The target was TagF, a type VI secretion system-associated protein from Burkholderiaceae: MNGALLGAELALPAWYGKLPGAGDFVGRRMQGALARTWEEWLSHGMAAGRATLDAHAPLWSFAIPAGSGEGWVQLGCVAPSRDRVGRRYPLVVAQPFAPQRYVRENGQGARADRCIRLMGAIARDAIRGALGPEDFDLALAQGLRDDAAPAGSDARSDALRAEGGWPNLWEYFDPHGMTSFWWTDAGDGAPRTDVHTGGLDAALFQRLFGEPQGGLA

The starting design was a helical minibinder of 93 residues: SNLKALKKILKKLRARLREGERKLDAFLAEHAGEDVSVEEKSRVSGFTKKELKKIIKTLEALFKKYHNDPDAKEVVELIQELLRIASSIVANL

Predicted structure:
């Protein structure tokens, strides 16, 4: 198997991790090097010990370029989660794009931003409602259809979403680069942002999910 | 050495980027909800979008060159910090 074949476009996001409606690890379409990278990063980050995936931990949205994303532009989110018996572990939802598909479909940014917000909302709802893996996957398929109404197109809703995250992200984001962008929703407490260069590593995981440094500013 | 000279240059850039970020963050907080031009934000931060994109491209090339060199760990961490700050400024312009 070569990277170009694994680079085939997915119609729906890949996802992996824990859901409160399931008793163990679950996932869909998370395969090959993509799966190994996410599984290793999440598992090593959780095992290193200072993760605070409590009820107050935020959902992180992301845009990962191909140079640090296994040859894929990846748009999605990482949500604090748990299984049915309460063992904490994140849920990642990632829509991979070949860079040229990203440019064709998402190059203006509005579609990318909307897709990321929908993936985050659907993941939040699945965790809150304790959906099982089949119901969660169906919710992704239904919520991300091309004919789904662009529910967030009213001016007030767009303005509120623009107050979180990165105001000019999509003008700057380089789908072939090595720098990924991470952000939380204003609804998850004080908005947070982060930027990372290179592959998913322990330092990034600690910044996103580690314990705060004693209130240092 | 080349790494020591590079580190010195990067620390000077860090000082400039940190100052620009501080000024821009304060300015945006003071003018929250107002329509402020890219030109005014560039003036406040001390950087244009074109300049920041060039800085970022150079820093990414340096990161690619050094990220696997065990002797360059401190320089790589500095490069990552600079990319974080520069990318934050440009994304807010």
């Amino acid at each position: 198997m070569n990277g170009a074949l694994l680079g085939a476009e997915l119609a729906l996001p890949a996802w992996y991790g824990k859901l409160p409606g399931a008793g163990d690890f679950v996932g869909r379409r998370m395969q090959g090097a993509l799966a190994r990278t996410w599984e290793e990063w999440l598992s090593h980050g959780m095992a290193a010990g200072r993760a605070t995936l409590d009820a107050h931990a935020p959902l992180w949205s992301f845009a990962i370029p191909a140079g640090s994303g296994e040859g894929w532009v990846q748009l999605g989110c990482v949500a604090p989660s748990r299984d049915r018996v309460g063992r904490r572990y994140p849920l990642v939802v990632a829509q991979p794009f070949a860079p040229q598909r990203y440019v064709r479909e998402n190059g203006q940014g509005a579609r990318a931003d909307r897709c990321i917000r929908l993936m985050g909302a659907i993941a939040r709802d699945a965790i809150r409602g304790a959906l099982g893996p089949e119901d969660f996957d169906l919710a992704l398929a239904q919520g991300l259809r091309d004919d789904a109404a662009p529910a967030g197109s009213d001016a007030r809703s767009d303005a509120l979403r623009a107050e979180g995250g990165w105001p000019n992200l999509w003008e700057y984001f380089d789908p072939h680069g090595m720098t990924s962008f991470w952000w939380t929703d204003a609804g998850d407490g004080a908005p947070r942002t982060d930027v990372h260069t290179g592959g998913l590593d322990a330092a990034l995981f600690q910044r996103l999910f580690g314990e705060p440094q004693g209130g240092l500013a | 050495s080349n790494l020591k000279a590079l580190k010195k240059i990067l620390k000077k850039l860090r000082a400039r980027l940190r100052e620009g970020e501080r000024k821009l963050d304060a300015f945006l907080a003071e003018h929250a909800g107002e329509d402020v031009s890219v030109e005014e934000k560039s003036r406040v931060s001390g950087f244009t979008k074109k300049e920041l994109k060039k800085i970022i491209k150079t820093l990414e090339a340096l990161f690619k060159k050094y990220h696997n060199d065990p002797d360059a760990k401190e320089v790589v961490e500095l490069i990552q910090e600079l990319l974080r700050i520069a990318s934050s400024i440009v994304a807010n312009l």

The site on TagF combined a patch of strands (Thr179, Phe181, Val195, Thr197), neighboring loops (Trp166, Asp174, Met178, Gly198) and a helical stretch carrying Glu171 and Tyr172. Residues numbered above 93 here always belong to the target, and the rest to the binder. All structures and effects on binding were computed, not measured.

The binder presented two helices. On helix 3, Lys49 formed a salt bridge with target Glu171, Lys53 lay against Tyr172, Glu60 hydrogen-bonded to Thr179 close to the like-charged Asp174, and Phe63 rested on Met178, Thr197 and Gly198. On helix 4, Gln80 and Leu83 met target Thr197, Arg84 and Ser87 met Val195, Val90 touched Tyr172, and Ser88 and Ala91 touched Trp166. This design was the first template, meaning the best design so far, from which each mutant was made and against which it was judged.

The first mutant, Phe63 to Tyr with Gln80 to His, ranked worse. Tyr63 covered the same target residues as the phenylalanine, His80 kept the hydrogen bond to the Thr197 backbone, and Arg84 even gained a salt bridge with target Asp194. These contacts did not explain the decline.

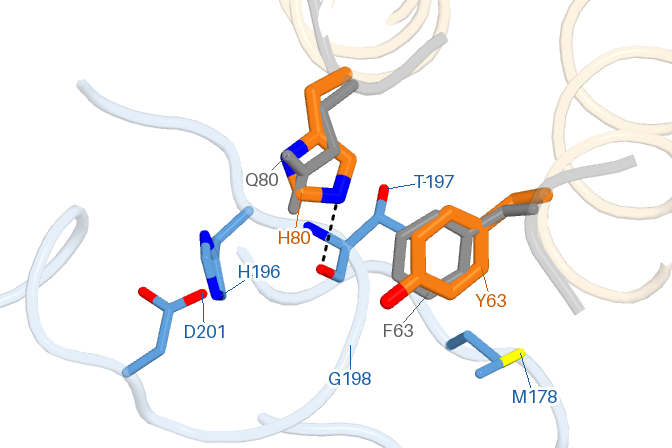
Phe63 to Tyr and Gln80 to His near target Met178, Thr197 and Gly198, with old side chains in gray, new ones in orange and target residues in blue. These views use one predicted model apiece and draw its polar contacts as dashes; the description keeps to bonds found in a majority of the models.

Swapping Lys53 to Gln and Leu83 to Tyr greatly reduced predicted binding. The original residues had packed against target Tyr172 and Thr197, respectively, but the mutant could not be placed reliably. A tyrosine may have been too bulky for the leucine's space, although the two swaps were not separated.

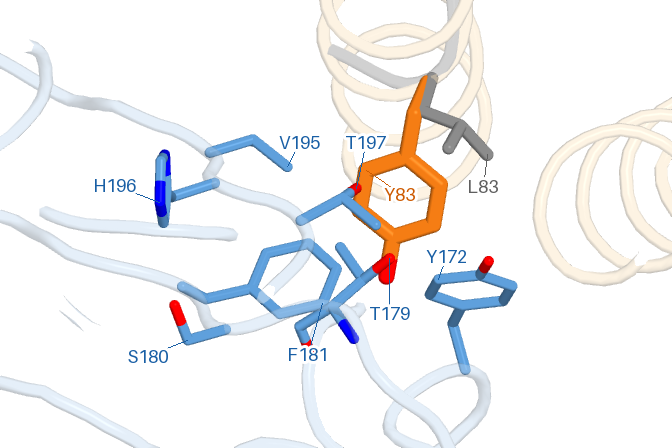
Leu83 to Tyr, overlaid on the template's pose, with target Phe181, Val195 and Thr197.

Ser87 to Ala, Asn92 to His and Leu93 to Gln together came out far ahead in the prediction. Ser87 had packed against target Phe181 and Val195, whereas Ala87 sat against Trp166 and Val195. His92 made no lasting contact and Gln93 only grazed Pro167 and Tyr172, so the likeliest benefit was the removal of a hydroxyl from a hydrophobic patch, though no mutant isolated it. Elsewhere, Glu60 gained a hydrogen bond to the Thr179 backbone, Lys64 and His67 reached Met178, and Ser88 left Trp166. All three swaps entered the template.

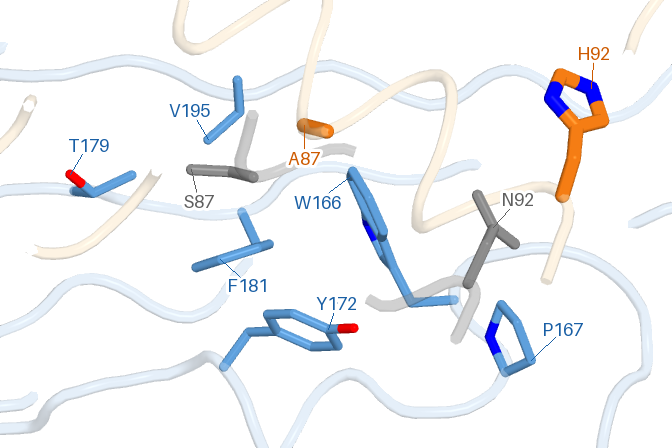
Ser87 to Ala and Asn92 to His, with target Trp166, Pro167, Phe181 and Val195.

A mutant combining Lys53 to Asn, Phe63 to Thr and Lys64 to Ile was a much poorer predicted binder. Lys53 had lain along target Glu171 and Tyr172 and paired with the glutamate's charge; the short, neutral Asn53 did neither. Thr63 kept only Thr197 of the ring's partners, while Ile64 still touched Met178. The binder shifted, and Leu83 and Ala87 came away from Thr197 and Val195, suggesting that packing on helix 3 also helped seat helix 4.

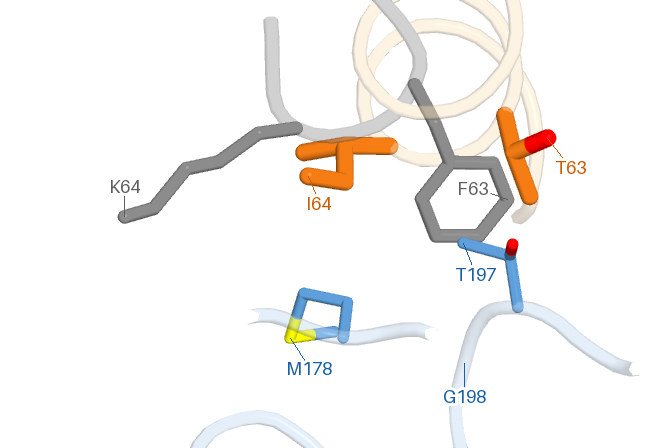
Phe63 to Thr and Lys64 to Ile beside target Met178, Thr197 and Gly198.

Changing Glu60 to Arg, Phe63 to Ile and Leu83 to Phe was predicted to be strongly deleterious, and no dependable pose emerged. Arginine might seem a good neighbor for target Asp174, but it could not accept hydrogen bonds as Glu60 presumably had at Met178 and Thr179. The other two swaps also altered both hydrophobic side chains resting on Thr197.

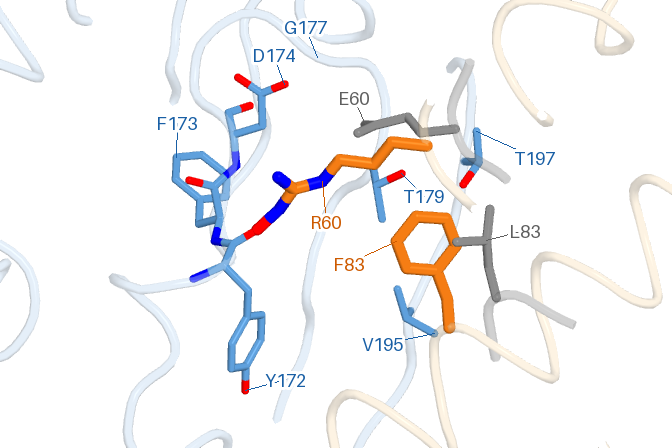
Glu60 to Arg and Leu83 to Phe, with target Asp174, Thr179 and Thr197.

With Gln80 to Arg and Val90 to Ile, predicted binding improved. Arg80 preserved the hydrogen bond to the target's Thr197 backbone, packed along that residue and reached Asp201 to form a salt bridge. Ile90 offered a little more hydrophobic surface to the valine's partners, Trp166 and Tyr172. Arg84 also paired with target Asp194, and Gln93 hydrogen-bonded to Tyr172. Either swap could have contributed, and both were carried forward.

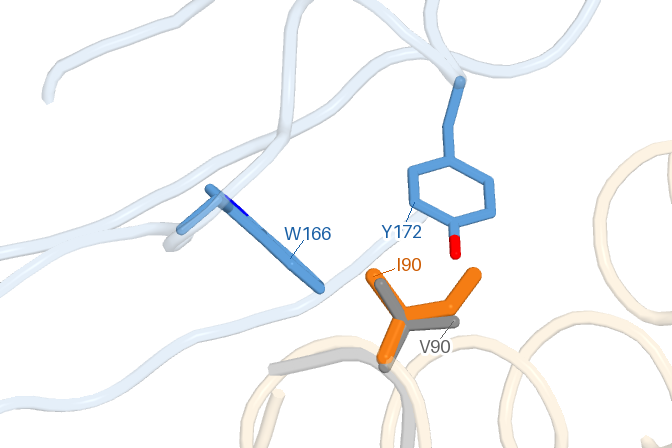
Val90 to Ile next to target Trp166 and Tyr172.

Arg80 to Pro with Ala91 to Lys left predicted binding about unchanged, and the template stayed as it was. Pro80 gave up target Thr197 and Asp201, while Lys91 kept the alanine's packing on Trp166 and Thr193 and added a hydrogen bond to the latter. Among other rearrangements, Lys57 gained a salt bridge with Asp174 as Lys53 and Arg84 lost theirs. Gains and losses may have cancelled.

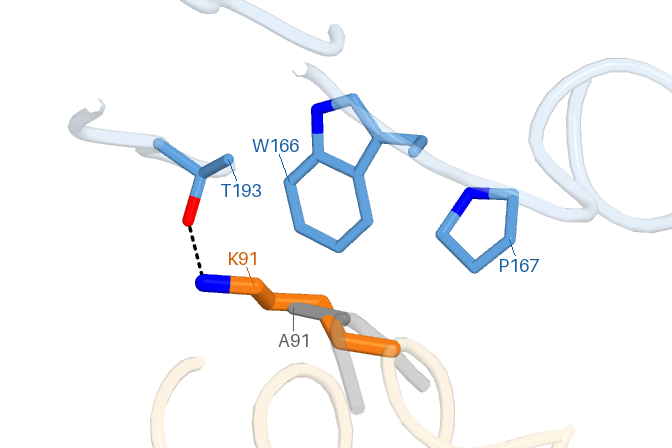
Ala91 to Lys among target Trp166, Pro167 and Thr193.

The pair Ala87 to Leu and Ile90 to Ser ranked far worse. Both original residues had touched target Trp166, and neither replacement did: Leu87 lay against Tyr172, Phe181 and Val195, and Ser90 kept only Tyr172. Glu60 also lost its bond to the Thr179 backbone. Extra bulk at 87 may have disturbed the close fit, while serine was probably a poor match for an aromatic surface.

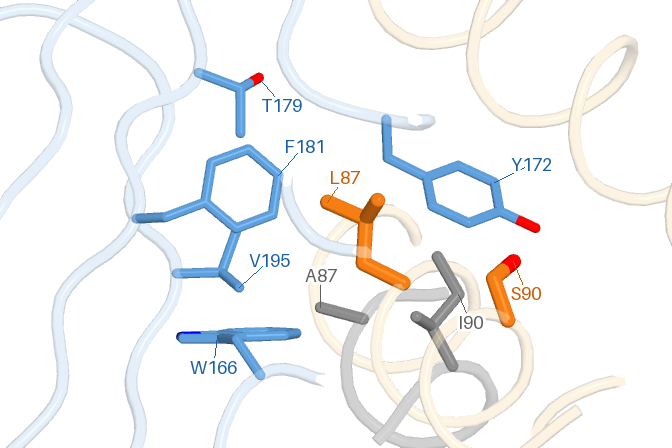
Ala87 to Leu and Ile90 to Ser, with target Trp166, Tyr172, Phe181 and Val195.

Lys49 to Glu, Glu60 to Met and Arg84 to Trp came out behind in the prediction. The charge reversal at 49 removed the salt bridge with target Glu171, and the binder adopted a different pose. Met60 lay among Trp166, Tyr172 and Phe181 instead of bonding to Thr179, and Trp84 left Asp194, Val195 and Arg207 for Pro191 and Arg192. The lost polar contacts had plausibly helped set the binder's orientation.

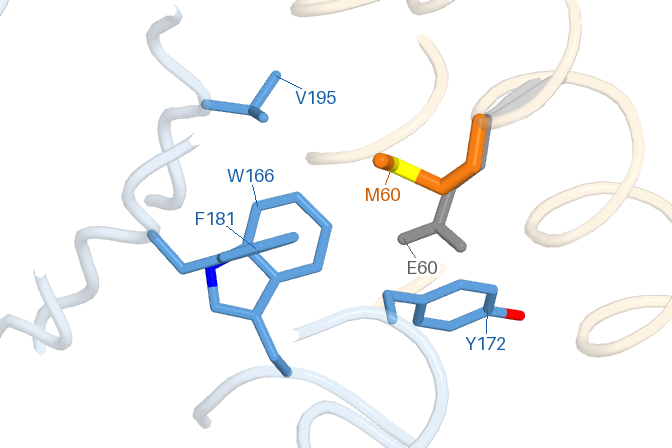
Glu60 to Met, with the template overlaid on the new pose, near target Trp166, Tyr172 and Phe181.

Predicted binding fell sharply with Glu60 to His, Phe63 to Thr and Ala87 to Val. There was no trustworthy pose from which to read new contacts. The mutant had at once removed the carboxylate at target Thr179, removed the ring on Met178 and put a branched side chain where alanine had fitted against Trp166 and Val195.

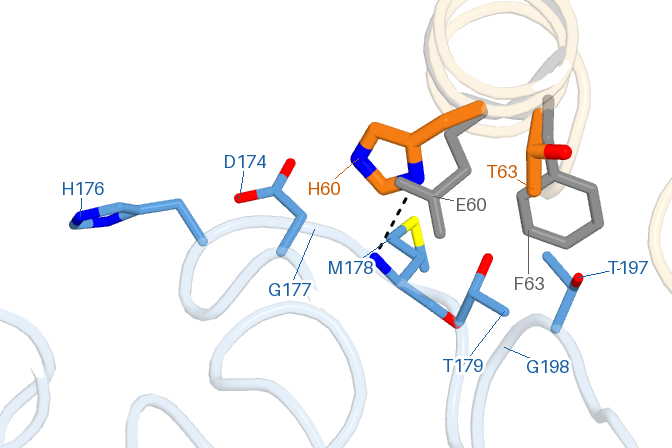
Glu60 to His and Phe63 to Thr, with target Asp174, Met178, Thr179 and Thr197.

Lys49 to Ala, Phe63 to Leu and Ala91 to Gly made a far poorer predicted binder. Ala49 lost the salt bridge to target Glu171, Leu63 held Thr197 but not Met178 or Gly198, and Gly91 traded packing on Trp166 and Thr193 for a backbone hydrogen bond to Asn168. As the binder shifted, Glu60 lost its hydrogen bonds to Thr179. New salt bridges from Lys57 to Asp174 and Arg80 to Asp194 evidently did not compensate.

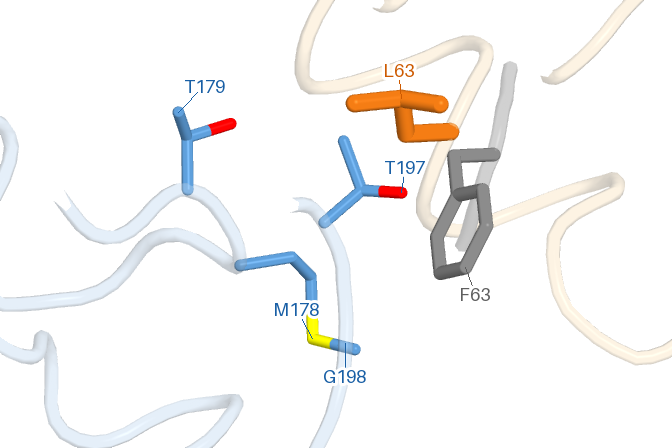
Phe63 to Leu beside target Met178, Thr197 and Gly198.

The mutant with Ile56 to Lys, Leu83 to Phe and Ala87 to Lys ranked far worse, and its placement on the target was uncertain. Ile56 had faced target Tyr172, and Ala87 had faced Trp166 and Val195. Burying lysine charges against those residues would probably have been costly, and Phe83 may have added crowding at Thr197.

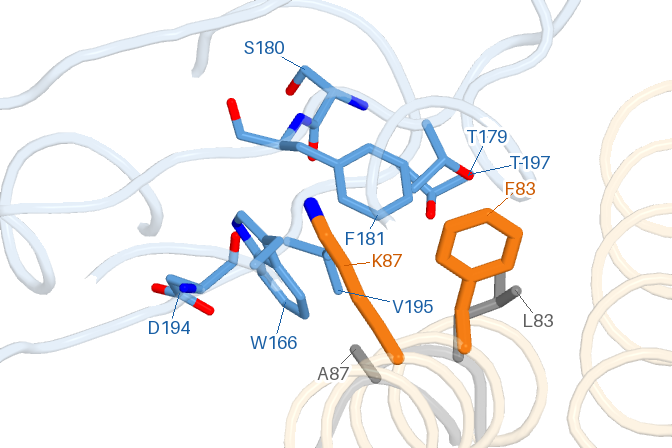
Ala87 to Lys and Leu83 to Phe, overlaid on the template's pose, with target Trp166, Val195 and Thr197.

Swapping Lys53 to Phe, Ala87 to Leu and Ile90 to Trp reduced predicted binding. Phe53 lost the lysine's hold on target Glu171 and Tyr172, Leu87 touched Phe181 in place of Trp166 and Val195, and Trp90 lay on Glu171 and Tyr172, away from Trp166. The pose shifted, and Glu60 again lost the Thr179 backbone. The larger hydrophobic residues seemed to displace the binder instead of filling empty space.

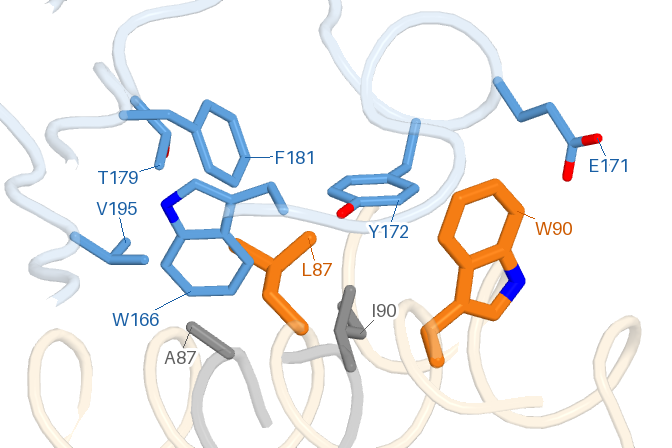
Ala87 to Leu and Ile90 to Trp, with target Trp166, Glu171, Tyr172 and Phe181.

Leu3 to Ile, Ile56 to Met and Glu60 to Asp were together predicted to be beneficial. Position 3 made no steady contact in either form, and Met56 merely brushed target Phe181 where Ile56 had packed against Tyr172. The shorter Asp60 kept a hydrogen bond to Thr179, bonded to the backbone of Met178 in place of that of Thr179, and nestled against Gly177 and Met178. It remained near Asp174, but Lys57 now paired with that target residue, perhaps easing the repulsion. This snug fit may have outweighed the contacts lost by Arg84 and Ala91, though the swaps were not tested singly. The mutant became the template.

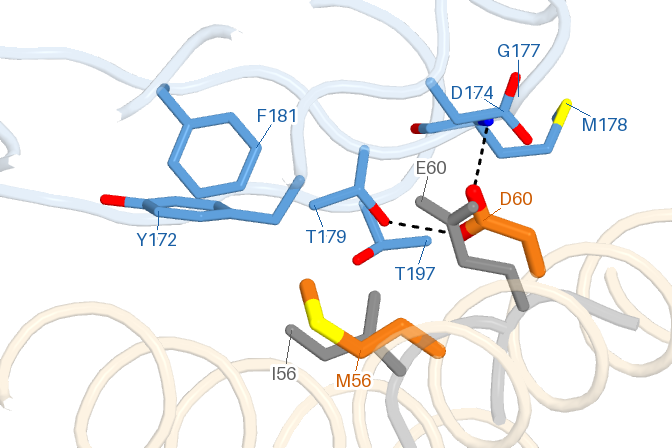
Glu60 to Asp and Ile56 to Met, with target Tyr172, Asp174, Met178, Thr179 and Phe181.

Met56 to Phe, Asp60 to Leu and Phe63 to Tyr came out far behind in the prediction. The binder docked differently, with Phe56 on target Trp166 and Tyr172, Leu60 on Phe181, and Tyr63 along the strand from Val195 to Thr197. As with Met60 earlier, a hydrophobic residue at 60 moved to the aromatic patch, supporting the idea that the carboxylate held helix 3 in register.

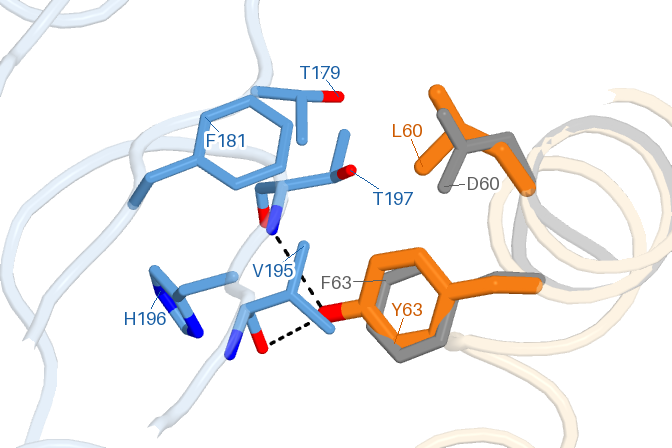
Asp60 to Leu and Phe63 to Tyr, with the template overlaid on the new pose, near target Phe181, Val195 and Thr197.

The combination of Met56 to Lys, Arg84 to Pro and Ala87 to Arg ranked far worse and gave no credible pose. Proline could have distorted helix 4 where it crossed target Val195, and Arg87 put a long, charged side chain where only a methyl group had met Trp166 and Val195. Lys56 added another charge near Phe181.

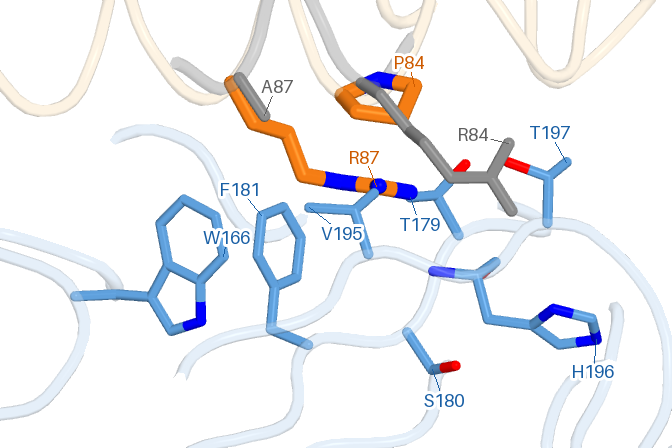
Ala87 to Arg and Arg84 to Pro, overlaid on the template's pose, with target Trp166, Phe181 and Val195.

Phe63 to His, Arg80 to Ser and Arg84 to Tyr gave a poorer predicted binder. His63 hydrogen-bonded to target Thr197 but left Met178 and Gly198, Ser80 lost the salt bridge to Asp201, and Lys57 parted from Asp174. Tyr84 replaced a like-charge approach to Arg207 with a hydrogen bond, and Leu52 and Met56 gained aromatic partners, but these gains apparently fell short.

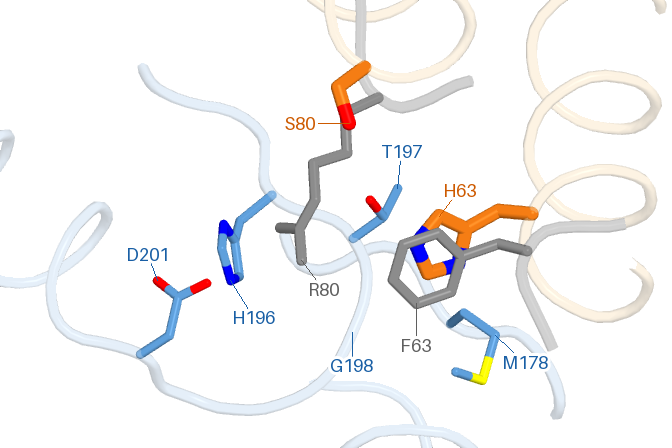
Phe63 to His and Arg80 to Ser near target Met178, Thr197 and Asp201.

The best design was therefore the template carrying Leu3 to Ile, Ile56 to Met, Glu60 to Asp, Gln80 to Arg, Ser87 to Ala, Val90 to Ile, Asn92 to His and Leu93 to Gln. It ranked far better than the start, with a confidently predicted interface, and had this sequence: SNIKALKKILKKLRARLREGERKLDAFLAEHAGEDVSVEEKSRVSGFTKKELKKIMKTLDALFKKYHNDPDAKEVVELIRELLRIAASIIAHQ

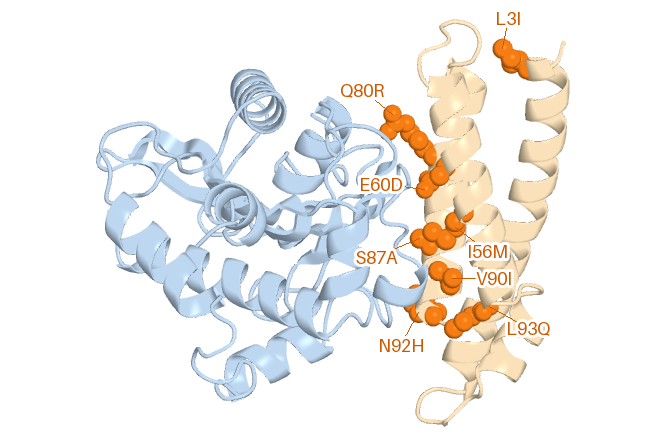
The whole final complex, with the target in pale blue, the binder in pale orange and side chains that differ from the start as orange spheres.

Because every mutant carried several swaps, the preferences at single positions remained inferences. On helix 3, the predictions favored an acidic residue at 60, with Asp in the best design, to hydrogen-bond with target Met178 and Thr179, and Phe at 63 to cover Met178, Thr197 and Gly198. Lysines at 49, 53 and 57 suited the acidic edge formed by target Glu171 and Asp174. On helix 4, the predictions favored a small, nonpolar Ala87 against Trp166 and Val195, Leu83 on Thr197 and a medium-sized aliphatic residue such as Ile90 on Tyr172. Arg80 reaching Asp201 looked useful but dispensable, and position 91 met Trp166 as either Ala or Lys.

The predictions disfavored every mutant that replaced Phe63, removed the acid at 60, gave up Lys49 or Lys53, put an aromatic ring at 83, or put a bulky or charged side chain at 87. Overall, they favored a close fit held in place by polar contacts over added hydrophobic bulk.